# Nanobody designs against a Poribacteria PA14 domain-containing protein

The target was a PA14 domain-containing protein from Poribacteria bacterium.

Target sequence: MVTREWLVETETPHTVRVDHWSTWSGKIHIYVDDELIFERRSKLSDTGVEHRFKVDGLPYIIRILYRTWHYEYELWVDGKLQ

Starting nanobody (both chains numbered sequentially): QVQLVESGGGVVQPGRSLRLSCAASGSVSSINKMGWYRQAPGKQRELVASIRSSDGATNYADSVKGRFTISRDNSKNTMYLQMNSLKPEDTAVYYCYATVYEFPSPDDVDIYNYWGQGTQVTVSS

The predicted pose of the binder on its target:
Amino acid sequence: MVTREWLVETETPHTVRVDHWSTWSGKIHIYVDDELIFERRSKLSDTGVEHRFKVDGLPYIIRILYRTWHYEYELWVDGKLQ
Amino acid sequence: QVQLVESGGGVVQPGRSLRLSCAASGSVSSINKMGWYRQAPGKQRELVASIRSSDGATNYADSVKGRFTISRDNSKNTMYLQMNSLKPEDTAVYYCYATVYEFPSPDDVDIYNYWGQGTQVTVSS
């Protein structure tokens, strides 16, 4: 299981966390401030994952990029990579 | 859509207690979580304590564990923060907050936070 966490420094800071079971089920959990907001199992043919949500009207985007030898994890907030 | 009114702040000596109150009105049945943040001068807001509506689960900042207790009276739609053994480092503006989750579709969530006006707590000899 891979875990990635970001501290988003908006006026009120928020934590965003991704738990990814990349070698087993391909399951993905996304947490905001330690609350589970999204859960998905990956498909065999997936080339990446993109999940969008909002916090106080600001758009958040989680991206998991499938690379040849590894995964890359990105959080975008209001169009800015974190 | 949710209104929050704080009360109970003040000036007290170290080692004393205060009880903060937060009365909620409006769409109170939609509240997922309530709690308190605080902000000292020159610092970011920090979480103090929270309580989840569904099961009453509580969370506390490490700096207040064992000294502060959050509770909720659902019949009055009011949340309380009992602050015991107050220290000068607890001096801050305390903000009540409430979080509402909306699900515009089964896989999507919009998270909305509502805030009170803040109440000053000053711990000073």

All structures and binding outcomes described here were computed, not measured.

## Design 1: V109S

The starting nanobody served as the first reference. Its Val109, in CDR3, rested against target Ile37 and made a main-chain hydrogen bond with target Lys54. Serine here reduced predicted binding, and no reliable complex emerged. A small polar side chain probably covered Ile37 less well than valine.

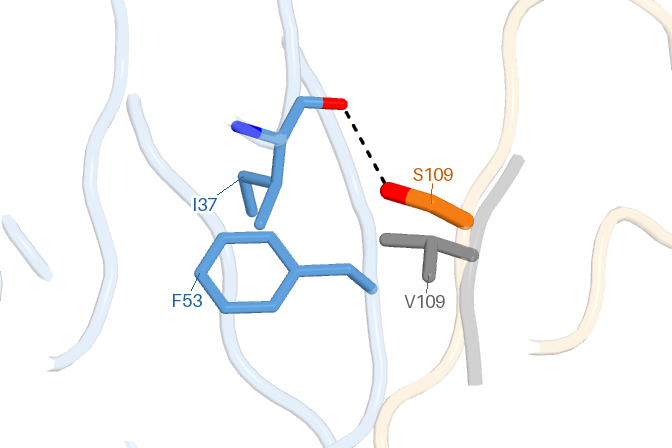
V109S beside target Ile37 and Phe53, with the old side chain gray, the new one orange and target residues blue. Each close-up shows one of several predicted models, with close polar atoms joined by dashes; some don't hold up in repeat predictions, and the text doesn't count them.

## Design 2: Y101F+Y112R

In CDR3, Tyr101 grazed target Val32, Glu35 and Ile37, while Tyr112 brushed target Asp56. The pair of mutations was predicted to be tolerated, and the reference stayed. Phe101 settled more closely against the same residues, whereas Arg112 formed no salt bridge with Asp56. Binder Lys33 and Arg52 gained salt bridges to target Asp33 and Asp34, respectively, but binder Asp110 left target Lys54. The mutations could have been individually neutral or could have cancelled out.

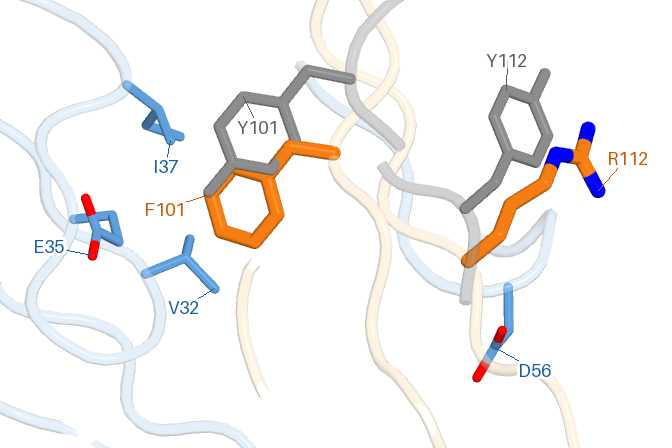
Y101F+Y112R with target Val32, Glu35, Ile37 and Asp56.

## Design 3: Y101L+I111P

This design exchanged the binder's lightly engaged Tyr101 for leucine and Ile111 for proline. The CDR3 isoleucine had lain against target Val32 and Val55, its backbone hydrogen-bonded to those of Lys54 and Asp56. Predicted binding fell, with no dependable placement on the target. Proline lacks an amide hydrogen and could have disrupted that pairing, though Leu101 may also have contributed.

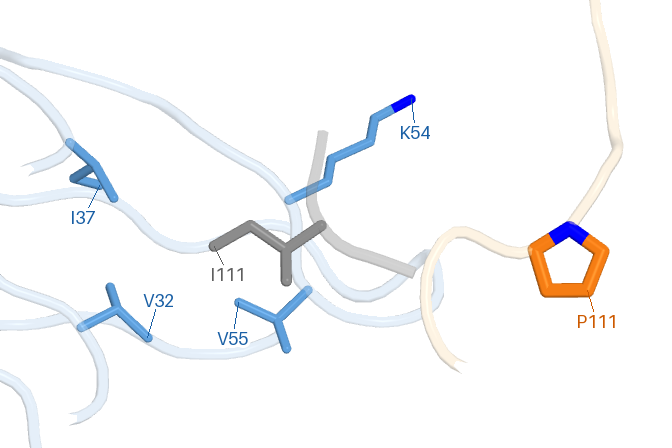
I111P laid onto the earlier design's pose, with target Val32, Ile37, Lys54 and Val55.

## Design 4: Y101R+Y112S

Binder Tyr101, near target Val32, Glu35 and Ile37, became arginine, and Tyr112, near target Asp56, became serine. The combination was predicted to be damaging and left the binding mode uncertain. Despite the nearby glutamate, arginine may have suited the valine and isoleucine poorly, but the loss of the ring at 112 could equally have mattered.

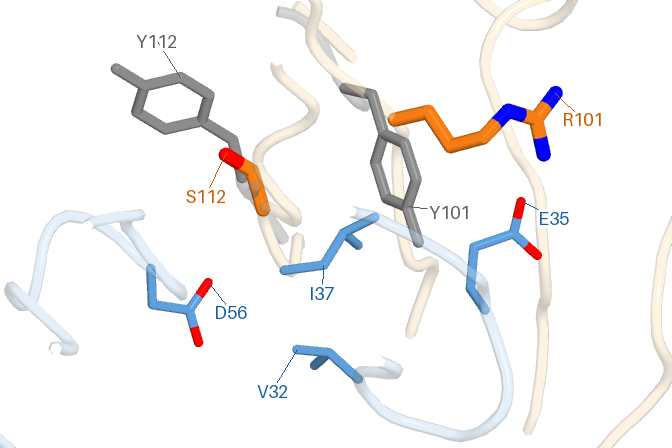
Y101R+Y112S with target Val32, Glu35, Ile37 and Asp56.

## Design 5: D107M

Asp107 in CDR3 made only glancing contact with target Phe38 and His51. With methionine, predicted binding was reduced and the complex could not be modelled with confidence. Such light contacts did not explain the loss; the aspartate may have helped shape the loop.

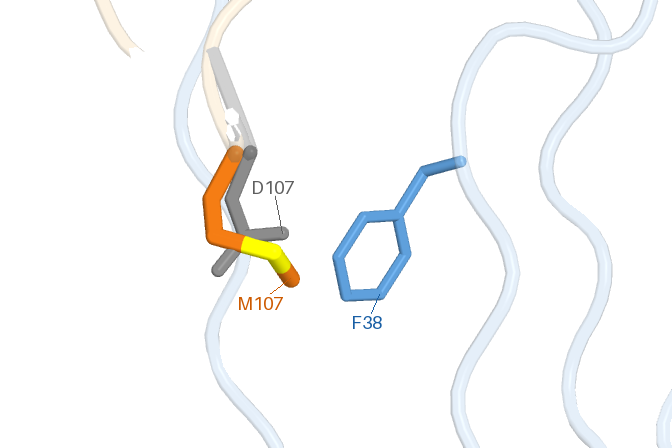
D107M beside target Phe38.

## Design 6: I111L

Leucine replaced binder Ile111, which covered target Val32 and Val55 and paired with the target backbone. Predicted binding declined, and no convincing pose was found. Because the two residues are isomers, shape was the likely issue: isoleucine's β-branch favors an extended backbone and may have fitted the valines better.

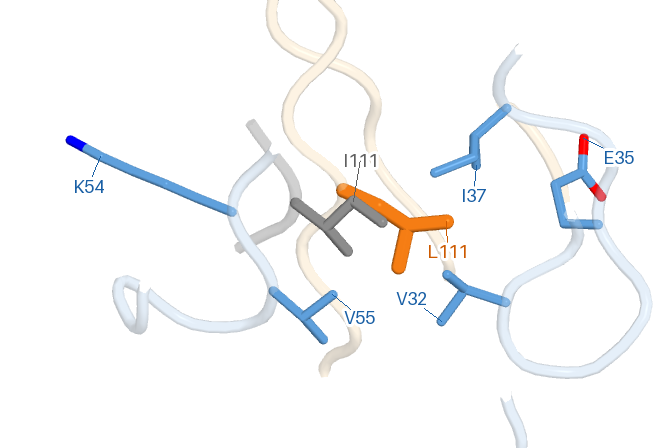
I111L among target Val32, Glu35, Ile37, Lys54 and Val55.

## Design 7: R52N

Arg52 in CDR2 formed a salt bridge with target Glu35. Its mutation to asparagine was predicted to be damaging, leaving no well-defined complex. The shorter, neutral side chain presumably could not replace the attraction between opposite charges.

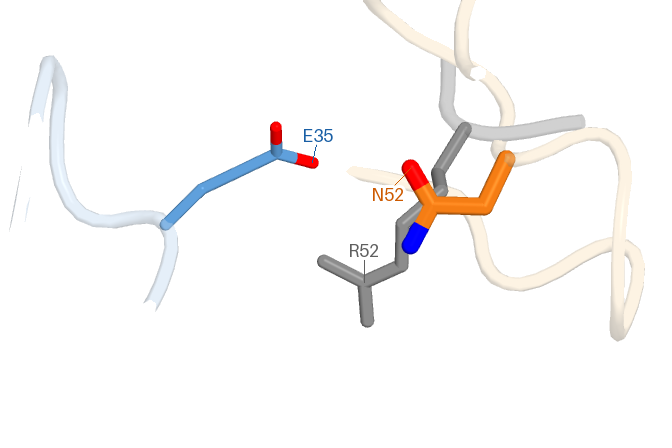
R52N opposite target Glu35.

## Design 8: V109D

Binder Val109, the partner of target Ile37, was changed to aspartate. Predicted binding dropped, and the nanobody had no reliable position. A carboxylate is costly to strip of water against a hydrophobic surface, so this result and the serine's both suggested a need for a nonpolar side chain.

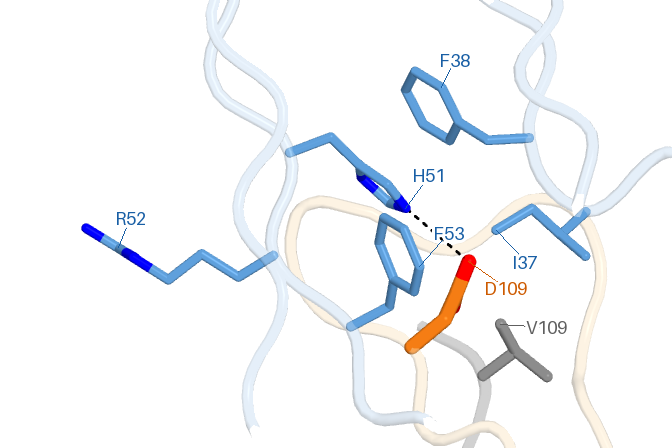
V109D with target Ile37, Phe38, His51, Arg52 and Phe53.

## Design 9: F103W+D110E

Both mutations lay in CDR3, where Phe103 had no consistent target contact and Asp110 leaned against target Lys54. Together they were predicted to be advantageous, and this design became the reference. Trp103 just reached target Ile37, and Glu110 kept the Lys54 contact. Binder Tyr101, Asp107 and Val109 also closed onto target Glu35, Phe38 and Phe53, respectively. The larger ring or the longer acid may have seated the loop better, but their effects could not be separated.

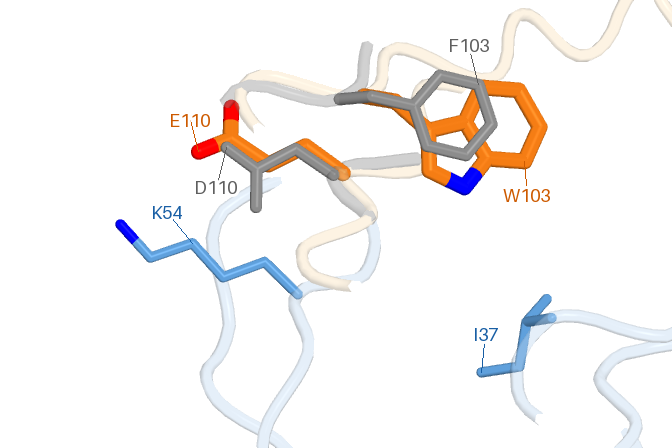
F103W+D110E with target Ile37 and Lys54.

## Design 10: R52N

In the new reference, binder Arg52 still formed its salt bridge with target Glu35. Asparagine again reduced predicted binding. This time the complex remained defined, and Asn52 hydrogen-bonded to Glu35. A neutral hydrogen bond was apparently an inadequate substitute for the charge pair.

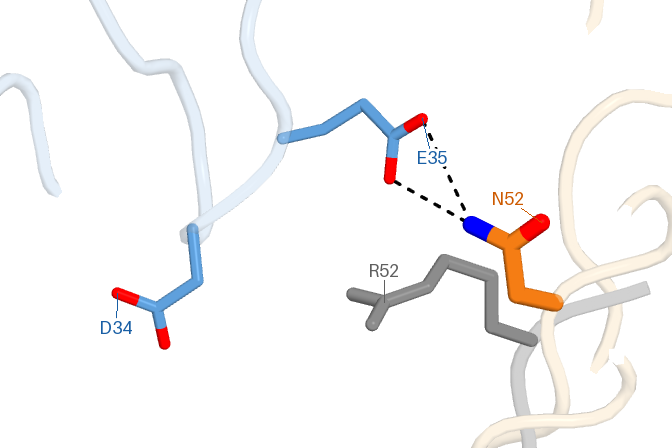
R52N near target Asp34 and Glu35.

## Design 11: V109H+I111V

Binder Val109 now touched target Ile37 and Phe53, while Ile111 covered target Val32 and Val55; both made backbone hydrogen bonds to the target. Histidine and valine in their places were predicted to be severely damaging, and no trustworthy pose resulted. Histidine added bulk and polarity, while valine kept the β-branch but lost a carbon. Either could have spoiled the hydrophobic fit.

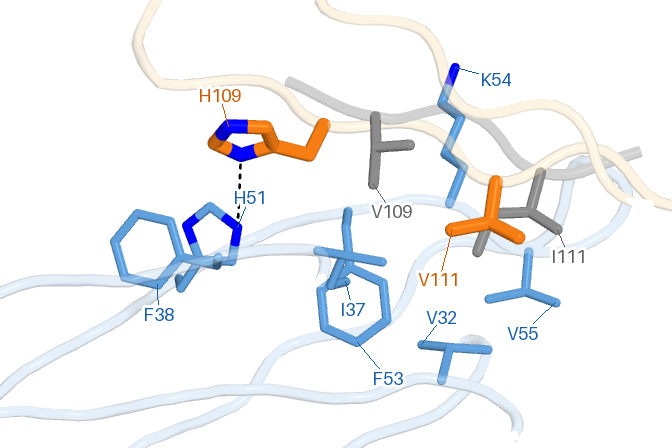
V109H+I111V with target residues including Val32, Ile37, Phe53 and Val55.

## Design 12: I111Y

Tyrosine was placed at binder position 111, where isoleucine had met target Val32 and Val55. Predicted binding was sharply reduced, without a credible docked arrangement. The ring was probably too large for a site where even leucine had fared poorly.

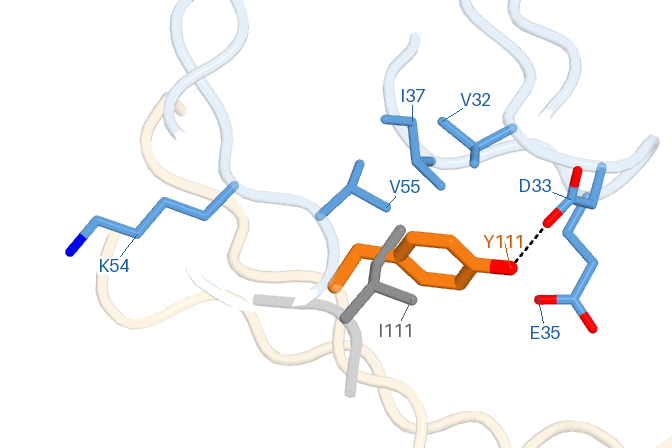
I111Y with target residues including Val32, Ile37, Lys54 and Val55.

## Design 13: Y112F

Binder Tyr112 had only a marginal contact with target Asp56. Removing its hydroxyl improved predicted binding, and the mutation joined F103W+D110E in the reference. Phe112 remained just as peripheral, but binder Asn113 gained a contact with target Thr12, and framework Trp115 hydrogen-bonded to that threonine. The benefit seemed indirect, perhaps a small adjustment at the end of CDR3.

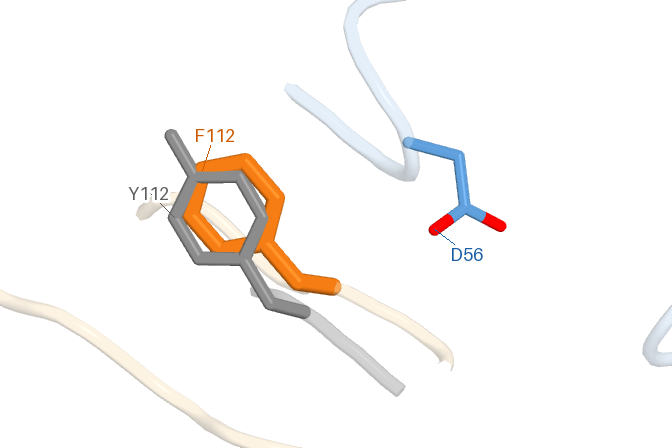
Y112F beside target Asp56.

## Design 14: F112M

Binder Phe112, still only skimming target Asp56, was replaced by methionine. The mutation was predicted to be damaging. Met112 pressed more closely against Asp56, and some contacts appeared elsewhere, but the new interactions with target Thr12 disappeared, as did that between binder Asp107 and target Phe38. Phenylalanine's rigid ring may have supported the loop in a way that flexible methionine could not.

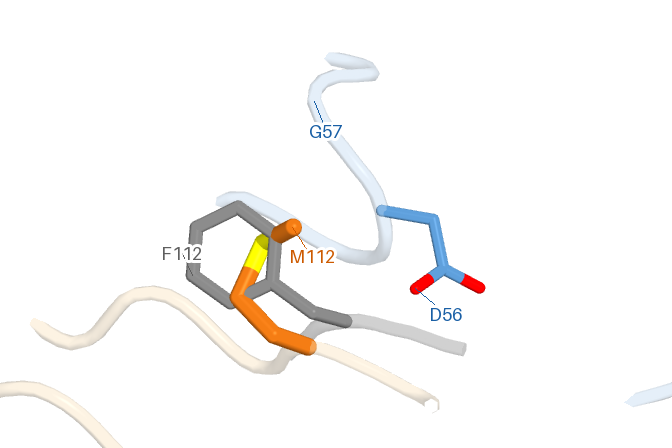
F112M with target Asp56 and Gly57.

## Design 15: Y101F

In this reference, binder Tyr101 lay against target Glu35 and Ile37 and hydrogen-bonded to the backbone of target Val32. With phenylalanine, predicted binding was greatly improved, and the mutation was carried forward. Phe101 gave up the hydrogen bond and made close contact with Val32 as well as Glu35 and Ile37. The gain came even though binder Val109 lost its backbone bond to target Lys54 and Glu110 loosened from that lysine.

Without the hydroxyl, the ring probably fitted this largely nonpolar patch better. In design 2, Arg112 may have masked the benefit, or the benefit may have depended on the mutations adopted since.

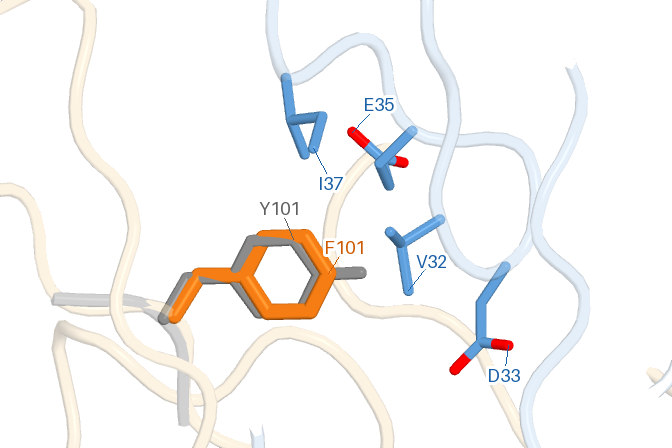
Y101F with target Val32, Asp33, Glu35 and Ile37.

## Design 16: S54D+N113I

Ser54 in CDR2 hydrogen-bonded to target Glu35. Asn113 in CDR3 contacted target Thr12 and Asp56 and hydrogen-bonded to His14 and Asp56. Changing them to aspartate and isoleucine cut predicted binding steeply and left the pose unresolved. Binder Asp54 would have faced a like charge, and Ile113 could make no side-chain hydrogen bonds, so either was a plausible cause.

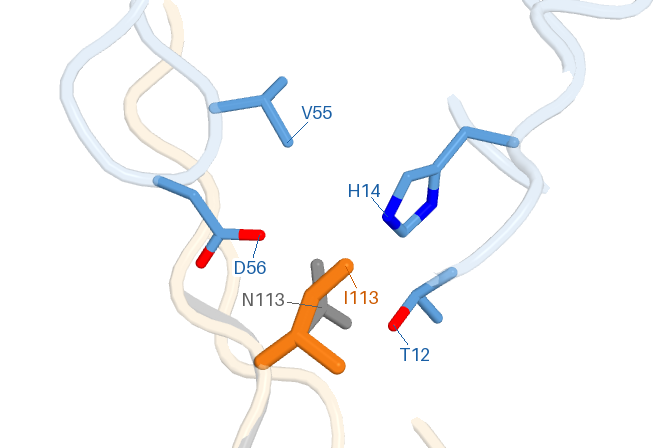
N113I laid onto the earlier design's pose, with target Thr12, His14, Val55 and Asp56.

## Design 17: V109S+F112W

Serine replaced binder Val109, which sat against target Ile37 and Phe53, and tryptophan replaced Phe112 at the fringe of target Asp56. The pair was predicted to be strongly damaging. Ser109 regained the backbone bond to target Lys54 but lost valine's hydrophobic contacts, while Trp112 spread over target Asp56 and Gly57. Salt bridges from binder Lys33 to target Asp33 and from framework Arg45 to target Glu11 were lost, along with binder Tyr97's contact with target Thr12. Design 1 made serine a likely contributor, though tryptophan's share was unknown.

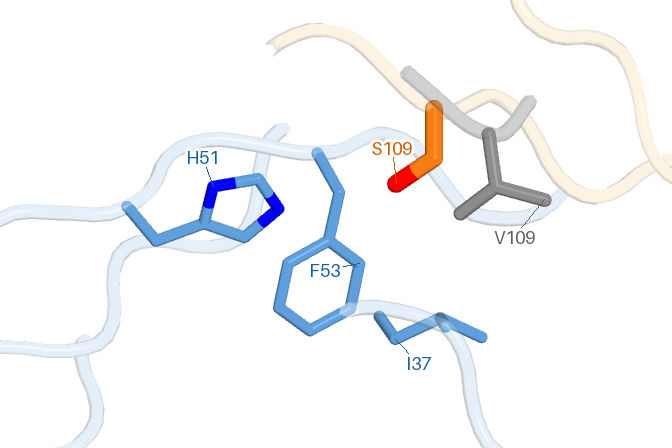
V109S with target Ile37, His51 and Phe53.

## Design 18: T99N+E110I

In CDR3, Thr99 lightly touched target Thr12 and His14, and Glu110 grazed target Lys54. Asparagine and isoleucine at these positions brought a large reduction in predicted binding. The nanobody shifted, leaving Asn99 near target Asp33 and Ile110 near target Asp56. Binder Asp107 now paired with the backbone of target Lys54, suggesting that the loop had slipped along the strand. The salt bridges to target Asp33 and Glu11 were lost, and neither mutation could be singled out as the cause.

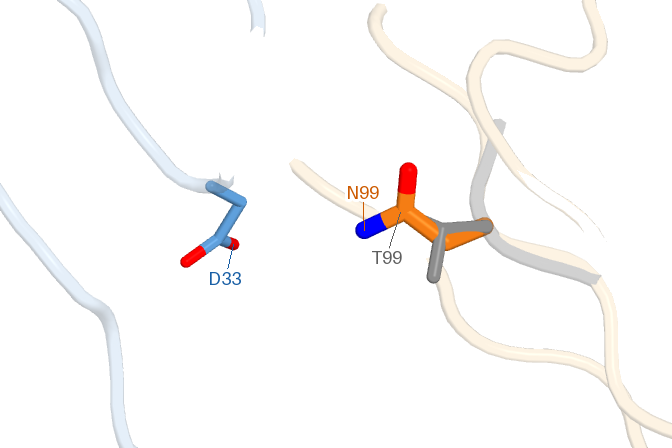
T99N near target Asp33, with the old binder laid onto the new pose.

## The resulting nanobody

Design 15 was the best overall. It carried Y101F+F103W+D110E+Y112F and had a confidently modelled interface, with predicted binding far better than at the start.

Its sequence: QVQLVESGGGVVQPGRSLRLSCAASGSVSSINKMGWYRQAPGKQRELVASIRSSDGATNYADSVKGRFTISRDNSKNTMYLQMNSLKPEDTAVYYCYATVFEWPSPDDVEIFNYWGQGTQVTVSS

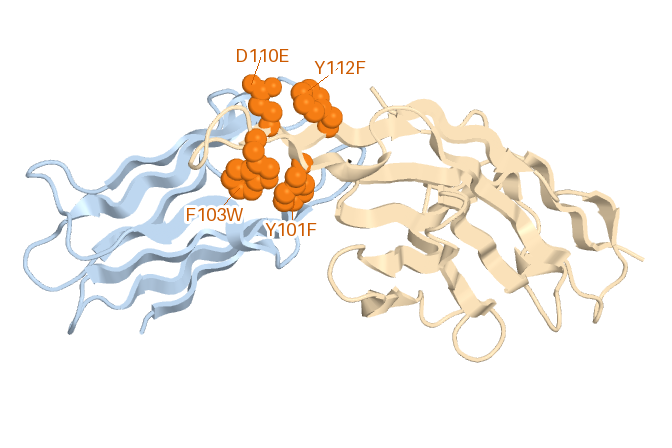
The whole final complex, with the target pale blue, the binder pale orange and side chains that differ from the start as orange spheres.

## What this target wants from a binder

The predictions favored a CDR3 that paired with the target backbone at Lys54 and Asp56 while covering the hydrophobic strand residues Val32, Ile37, Phe53 and Val55. On the binder, that meant isoleucine at 111, valine at 109 and phenylalanine at 101. Phenylalanine was also preferred at 112, probably for an indirect reason, and Trp103 and Glu110 were favored as a pair.

Around this core, the predictions favored polar and charged partners. Binder Arg52 served target Glu35 better than asparagine did, and Asp107 was preferred to methionine. The best model also placed binder Lys33 against target Asp33, Arg45 against Glu11, Ser54 against Glu35, Asn113 between His14 and Asp56, and Tyr97 and Trp115 against Thr12, although none of these was tested alone.

The predictions argued against polar or charged residues at binder position 109, changes of size or branching at 111, and removal of the positive charge at 52. Closer contact from 112 to target Asp56 brought no predicted gain, and the largest improvement came from deleting a hydroxyl so that a ring could apparently sit better on the hydrophobic patch.